# Editing an antibody against a Clostridium Hpt domain

The binder covers a mostly helical surface of an Hpt domain-containing protein from Clostridium, where hydrophobic side chains lie among charged ones. Every structure and outcome here is a model's prediction, not an experimental result.

Target: MQERFLLELKEIGVDIDGAISRLCNNIDLYKKLLNKFLEDKNFEMLIDSLENSDYKNIEIYAHTLKGLSGNLGFVELSKTCAEMVESIRKEELDSLSNIEEKIKSQYMELTTLIRMF

Starting antibody Fv: VH: EVQLVESGAEVKKPGASVKVSCKASGYTFDHYLIHWVRQAPGQRLEWMGWIMDVSGRTKYSQKFQDRVTITRDTSASTAYMELSSLRSEDTAIYYCARLDLTTVITDGDITILRTWYWGQGTLVTVSS VL: QSALTQPASVSGSPGQSITISCTGTSSVDIGDSPVSWFQQHPGKAPKLMLYDNSNRRSGVSSRFSGSKSGNTASLTISGLQAEDEADYYCSSVTEGALYVFGGGTKLTVL

Folding the sequences together gives this model.
Amino acid sequence: MQERFLLELKEIGVDIDGAISRLCNNIDLYKKLLNKFLEDKNFEMLIDSLENSDYKNIEIYAHTLKGLSGNLGFVELSKTCAEMVESIRKEELDSLSNIEEKIKSQYMELTTLIRMF
Amino acid sequence: EVQLVESGAEVKKPGASVKVSCKASGYTFDHYLIHWVRQAPGQRLEWMGWIMDVSGRTKYSQKFQDRVTITRDTSASTAYMELSSLRSEDTAIYYCARLDLTTVITDGDITILRTWYWGQGTLVTVSS
Amino acid sequence: QSALTQPASVSGSPGQSITISCTGTSSVDIGDSPVSWFQQHPGKAPKLMLYDNSNRRSGVSSRFSGSKSGNTASLTISGLQAEDEADYYCSSVTEGALYVFGGGTKLTVL
């Protein structure tokens, strides 16, 4: 039986099958990890670093959030975090505001869906 | 405390459309949904759909999905519900309701508070 | 029909306790879903009483309590008072992130 919110996550591009497969098909563990993602500080720390123009920490937190997102199947959030890391490394700082807004929107949509259940 | 103020009462003819607005005391970056729920005179509450403000994503009741459109203007902290092809049985009070999905962290544990706030209701009368 | 089944009416005398049930149908399972309870007086908007099955909203009397077992949620009102006379609705989220309301229960205080 499909979980109540799995359809909603799939519709926004979450690779649920890949994530659950990496967990040895443990759907209950995946649900636990989704809830633990709500406790993760990397998004908050990334936003704080952006507000302070702390480019070293922006890169660290964006790279960490990229990895966490990838593990949970959040493919689009992981890709957008990768874009931010690349922009920092190339010193293309004019694009950071647009990438930040995209990360905020993707993160907020994912976490809102998870909080519903 | 969150407050929701809806637009004023409407009188419509069958076949017309109505668009009701719902202005909220908004939270920036808060996790919430705006629901639309109607109640015909003397009848039960009936869920119509919701919108997630941050993305504009919507979900609709199967009963209404062909006639309802829910939108929002994030800069105005306002959601809208438009119901088309009105019939006399669409005469009802239309409520907006905000569901906040707030988090509280205590000793590293997260708790989600799922609290609801309701608008005052908008009477829509459909008559010939 | 309503996707959540509530009794059409319940009644009790002042000072007594009553319980209103809310049961998912064969197509709506609330066992793992959060249930909210709303009170509605005539001519007024609904008011949140309980959320997450058993948590009282700030300012709601401790006479109101909630529980859930299996596919049935319950609202209990102890020490009934005249102002408790109202309609009561349960609500939850279902598969596909759709929301449903119960058919409502009219509470009469005799």

Binder residues are marked HC (heavy chain) or LC (light chain) and numbered sequentially along each chain; unmarked residues are the target's. Each design is compared with the working design, the best so far.

## Design 1: HC p.Thr102Val / LC p.Ser33Gly

Problem: Is this version predicted to bind better than the starting antibody?

Solution: No, they are on par, so the start stays. HC Val102 in CDR-H3 loses threonine's faint touch on Arg115, and LC Gly33 in CDR-L1 gives up serine's hydrogen bond to Arg4. That bond appears dispensable.

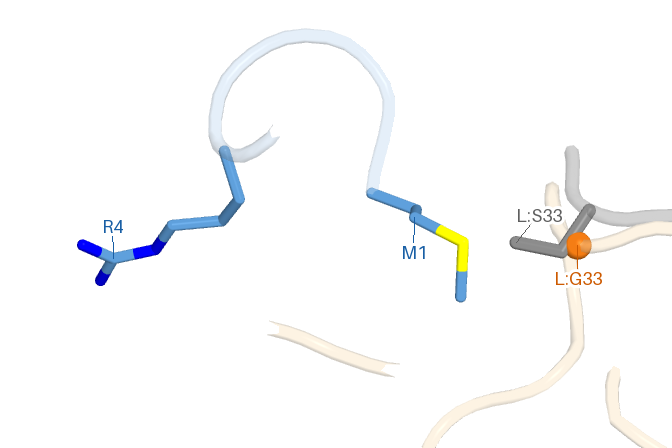
LC p.Ser33Gly near Met1 and Arg4, with the old side chain gray, the new orange and target residues blue. Here and below, any dashes link polar atoms that lie close in one sampled model; the text follows the consensus of the predictions, so the two can differ.

## Design 2: HC p.Met52Tyr / LC p.Val93Tyr

Problem: Would this variant be a stronger or weaker predicted binder?

Solution: Far weaker, it seems, and it is dropped. HC Met52 in CDR-H2 rests against Glu109, Thr112 and Leu113, and LC Val93 in CDR-L3 against Phe117. With tyrosines there, no reliable binding arrangement emerges. Either ring may be too bulky.

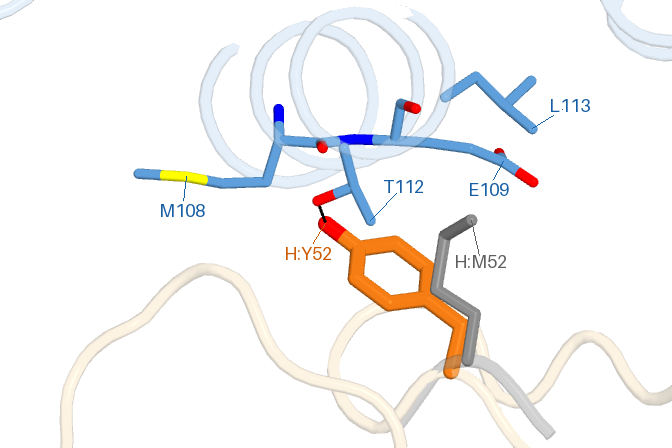
HC p.Met52Tyr beside Met108, Glu109, Thr112 and Leu113.

## Design 3: HC p.Leu33Arg/p.Ser55Ile/p.Ile105Asn/p.Gly108Thr

Problem: Do these edits strengthen, weaken or preserve predicted binding?

Solution: They weaken it greatly and are discarded. Beforehand, HC Leu33 meets Met116, HC Ser55 hydrogen-bonds to Glu109, and HC Ile105 and HC Gly108 graze Lys41 and Glu39. The variant cannot be placed confidently. A charge against hydrophobic Met116 is one plausible cause.

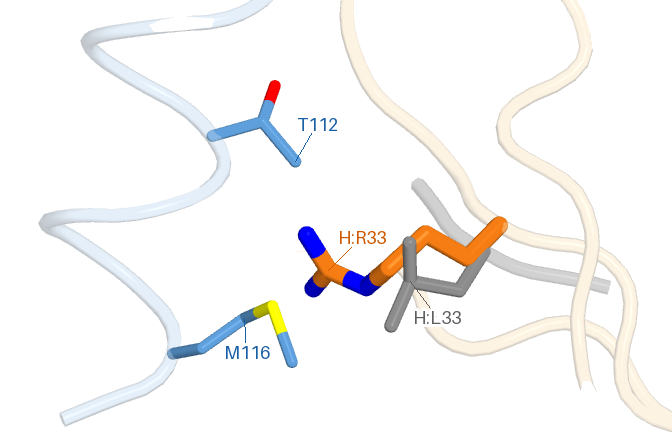
HC p.Leu33Arg near Thr112 and Met116, overlaid on the earlier pose.

## Design 4: HC p.Leu33Thr/p.Val54Trp/p.Ser55Gly / LC p.Thr94Tyr

Problem: Do these edits weaken predicted binding?

Solution: No, it looks unaffected, and the start remains. HC Thr33 keeps the Met116 contact. HC Trp54 reaches Lys104 as well as Met108, while HC Gly55 loses the Glu109 bond. LC Tyr94, like threonine, only skims Phe117. Gains and losses may cancel.

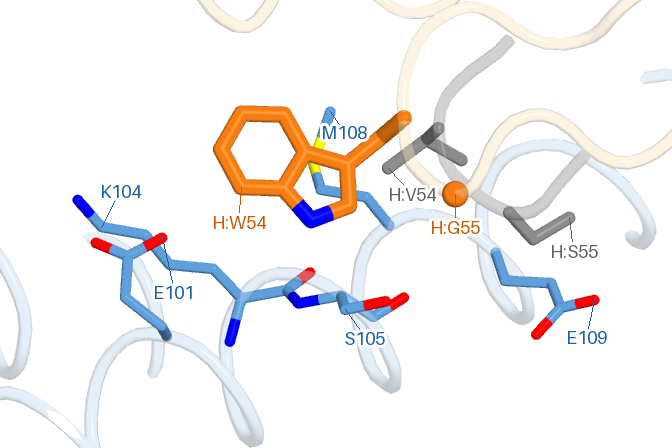
HC p.Val54Trp/p.Ser55Gly near Lys104, Ser105, Met108 and Glu109.

## Design 5: HC p.Met52Arg/p.Thr102Ala

Problem: Does this version outdo the working design in predicted binding?

Solution: No, it is much poorer, lacks a dependable pose and is rejected. HC Thr102 makes little contact and tolerates valine, so suspicion falls on HC Arg52. Although Glu109 is close, its charge probably sits badly against Thr112 and Leu113.

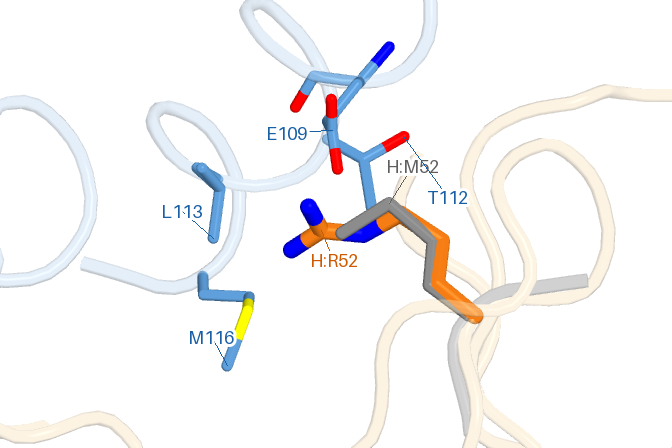
HC p.Met52Arg near Glu109, Thr112, Leu113 and Met116, overlaid on the earlier pose.

## Design 6: HC p.Phe29Asn

Problem: Would this edit make a stronger or weaker candidate?

Solution: Stronger, by prediction, and it becomes the working design. HC Phe29 in CDR-H1 leans on Lys104 and Met108, whereas asparagine holds no lasting contact. The contacts do not explain the gain; perhaps the loop settles better without the ring.

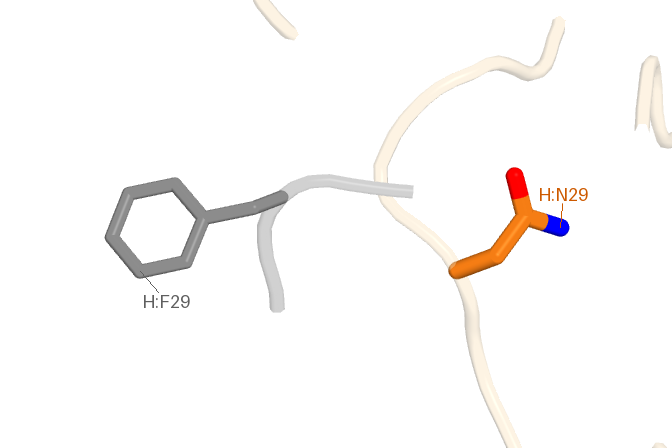
HC p.Phe29Asn, with the old binder overlaid on the new pose.

## Design 7: HC p.His31Asn/p.Val54Ala

Problem: What is the best estimate of this pair's effect on binding?

Solution: Binding strengthens, by this estimate, and both edits are kept. HC Asn31 retains histidine's hydrogen bonds to Thr111 and Arg115 and adds one to Thr112, with less packing. HC Ala54 eases off Met108, and HC Ile105 now meets Glu39. A compact amide may suit these polar partners, though neither edit is tested alone.

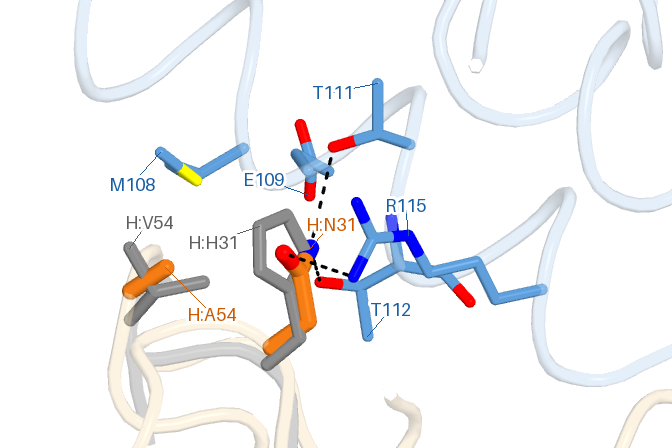
HC p.His31Asn/p.Val54Ala near Met108, Thr111, Thr112 and Arg115.

## Design 8: LC p.Ser33Ala

Problem: Does this edit weaken modelled binding?

Solution: No, it looks unchanged, and the edit is set aside. LC Ser33 by now only brushes Arg4, and alanine makes no steady contact, so the hydroxyl seems to contribute little.

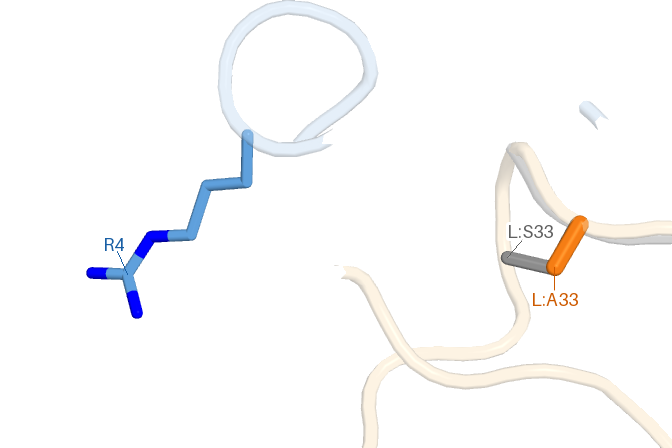
LC p.Ser33Ala near Arg4.

## Design 9: HC p.Leu113Ile

Problem: Is this version predicted to be the better binder?

Solution: No, the two are level, and the working design stands. Neither isomer engages the target from this CDR-H3 position. HC Trp50 loses its Met116 contact without evident cost.

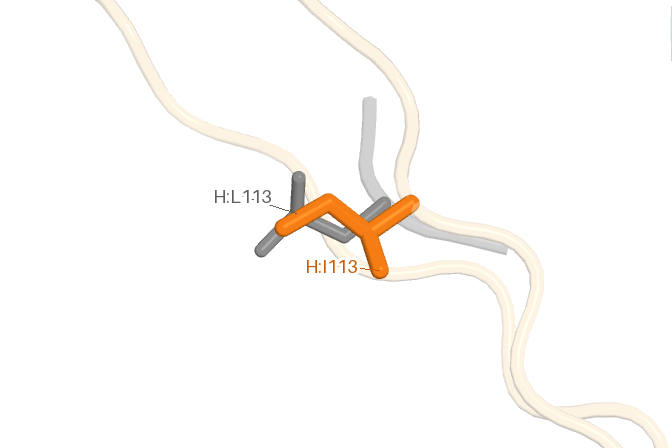
HC p.Leu113Ile, with no target residue close enough to draw.

## Design 10: HC p.Tyr32Phe/p.Ser55Met

Problem: Would this variant be expected to bind more strongly or more weakly?

Solution: Neither; it seems equivalent and is not adopted. HC Phe32 grazes Thr112 as tyrosine does. HC Met55 trades the Glu109 hydrogen bond for packing against Ser105 and Glu109, so neither hydroxyl looks essential.

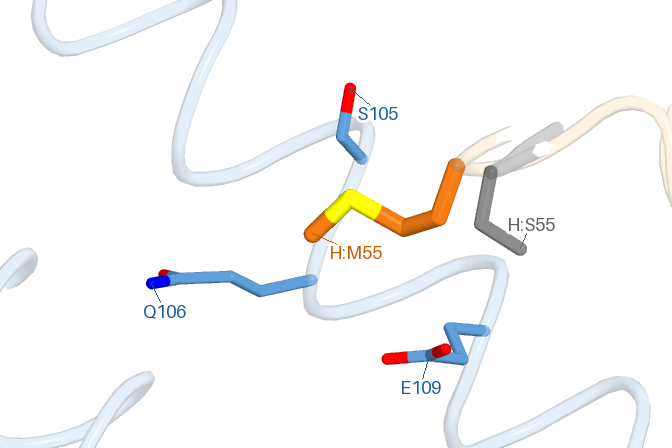
HC p.Ser55Met near Ser105, Gln106 and Glu109.

## Design 11: HC p.Tyr32Leu/p.Lys59Gln/p.Leu101Met / LC p.Ser33Asn

Problem: Do these edits raise, lower or preserve predicted affinity?

Solution: They lower it sharply and are discarded. Neutral HC Gln59 loses lysine's salt bridges to Glu8 and Glu11, and HC Arg57 switches from Glu11 to Glu109. HC Met101 still covers Arg115 and Met116 but lacks leucine's backbone hydrogen bond to Arg115. HC Leu32 leaves Thr112, and LC Asn33 merely brushes Phe117. The lost polar links probably matter, but no edit is isolated.

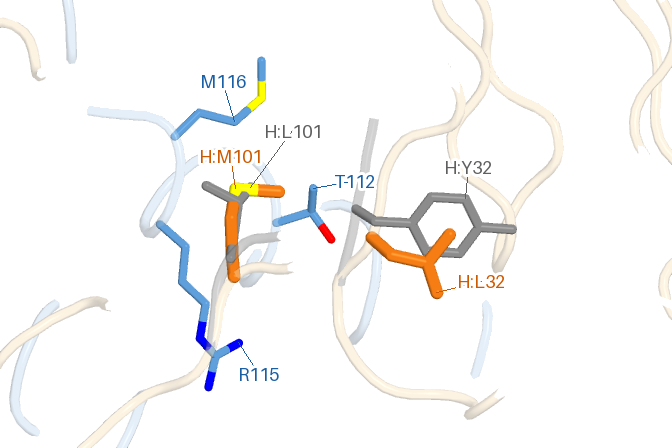
HC p.Tyr32Leu/p.Leu101Met near Thr112, Arg115 and Met116.

## Design 12: HC p.Tyr32Trp

Problem: Does this edit weaken predicted binding?

Solution: Yes, it does, so tyrosine stays. HC Trp32 loses the light touch on Thr112. HC Leu33 and HC Leu101 gain that contact, HC Thr103 swaps packing on Arg115 for a hydrogen bond, and HC Ile110 leaves Leu38. The larger ring may displace neighboring loops.

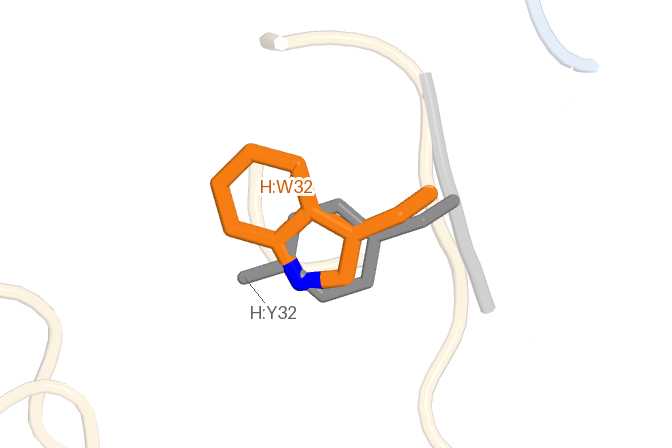
HC p.Tyr32Trp, with no target residue close enough to draw.

## Design 13: LC p.Pro34Phe

Problem: Does this version beat the working design in modelled binding?

Solution: No, they are comparable, and nothing is carried forward. LC Pro34 in CDR-L1 skims Met116, while phenylalanine settles against Phe117. The aromatic pairing brings no evident benefit.

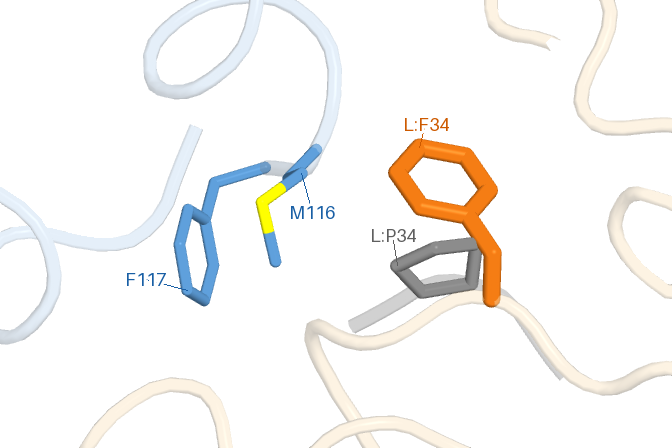
LC p.Pro34Phe near Met116 and Phe117.

## Design 14: HC p.Met52Ile/p.Thr103Val / LC p.Ser33Ala/p.Pro34Phe

Problem: Would this combination be a stronger or weaker predicted binder?

Solution: Stronger, it seems, and it becomes the working design. HC Ile52 keeps Thr112 and Leu113 but releases Glu109, now met by HC Arg57. HC Val103 lies against Arg115 as threonine does, and HC Leu33 and HC Leu101 gain Thr112. LC Ala33 and LC Phe34 only graze Gln2 and Phe117. Each LC edit is neutral alone, hinting that the HC pair improves hydrophobic fit, though the edits may cooperate.

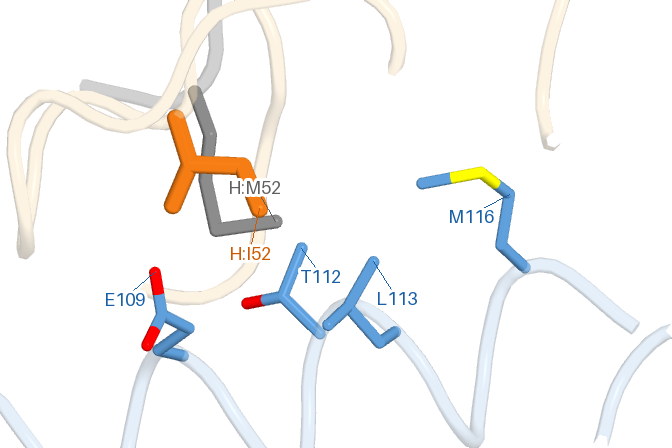
HC p.Met52Ile near Glu109, Thr112, Leu113 and Met116.

## Design 15: HC p.Tyr32Leu/p.Leu33Asn/p.Ser55Leu/p.Leu101Ser

Problem: By the model's estimate, do these edits strengthen, weaken or preserve binding?

Solution: They weaken it severely, leave no trustworthy pose and are dropped. HC Leu33 and HC Leu101 cover Thr112 and Met116, which smaller polar replacements probably cannot do well. Losing the HC Tyr32 ring or the bond from HC Ser55 to Glu109 may also contribute.

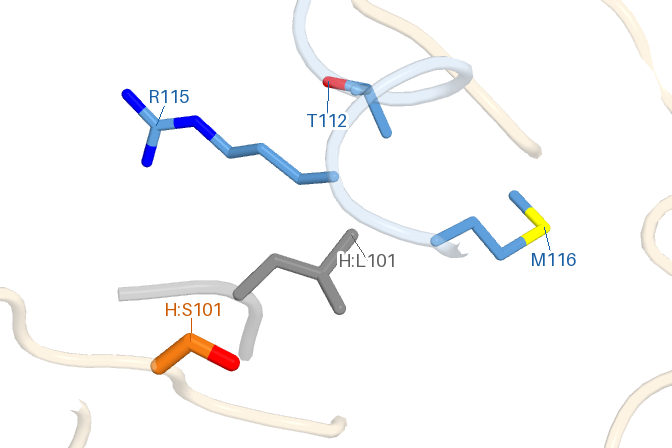
HC p.Leu101Ser near Thr112, Arg115 and Met116, overlaid on the earlier pose.

## The resulting antibody

Design 14 is the overall best, with a confidently modelled interface and far better predicted binding than the start. It carries HC p.Phe29Asn/p.His31Asn/p.Met52Ile/p.Val54Ala/p.Thr103Val and LC p.Ser33Ala/p.Pro34Phe.

Final sequence: VH: EVQLVESGAEVKKPGASVKVSCKASGYTNDNYLIHWVRQAPGQRLEWMGWIIDASGRTKYSQKFQDRVTITRDTSASTAYMELSSLRSEDTAIYYCARLDLTVVITDGDITILRTWYWGQGTLVTVSS VL: QSALTQPASVSGSPGQSITISCTGTSSVDIGDAFVSWFQQHPGKAPKLMLYDNSNRRSGVSSRFSGSKSGNTASLTISGLQAEDEADYYCSSVTEGALYVFGGGTKLTVL

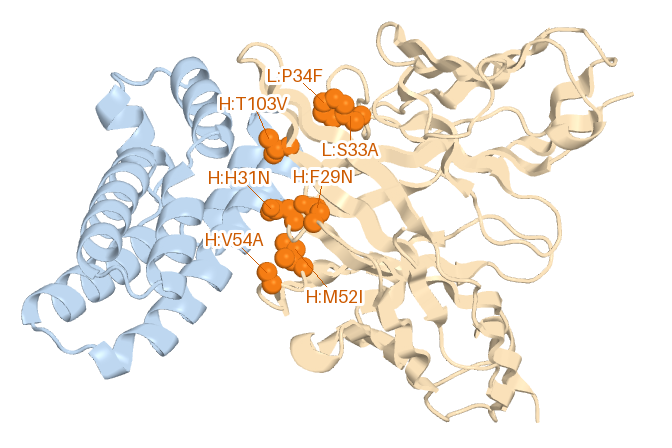
The final complex, with the target pale blue, the binder pale orange and changed side chains as orange spheres.

## What this target wants

The predictions favor medium-sized aliphatic side chains over Thr112, Leu113, Arg115 and Met116, supplied by HC Leu33, HC Ile52, HC Leu101 and HC Val103. Polar links surround them: HC Asn31 bonds to Thr111, Thr112 and Arg115, while positive HC Lys59 pairs with Glu8 and Glu11, and HC Arg57 with Glu11. At HC position 29 they prefer asparagine to phenylalanine, and at HC position 32 tyrosine or phenylalanine. LC position 33 accepts several small residues.

They disfavor HC Trp32 and, on the weaker evidence of combined edits, arginine or tyrosine at HC position 52, arginine or asparagine at HC position 33, and replacing HC Lys59 or HC Leu101. Added contact alone does not ensure better predicted binding.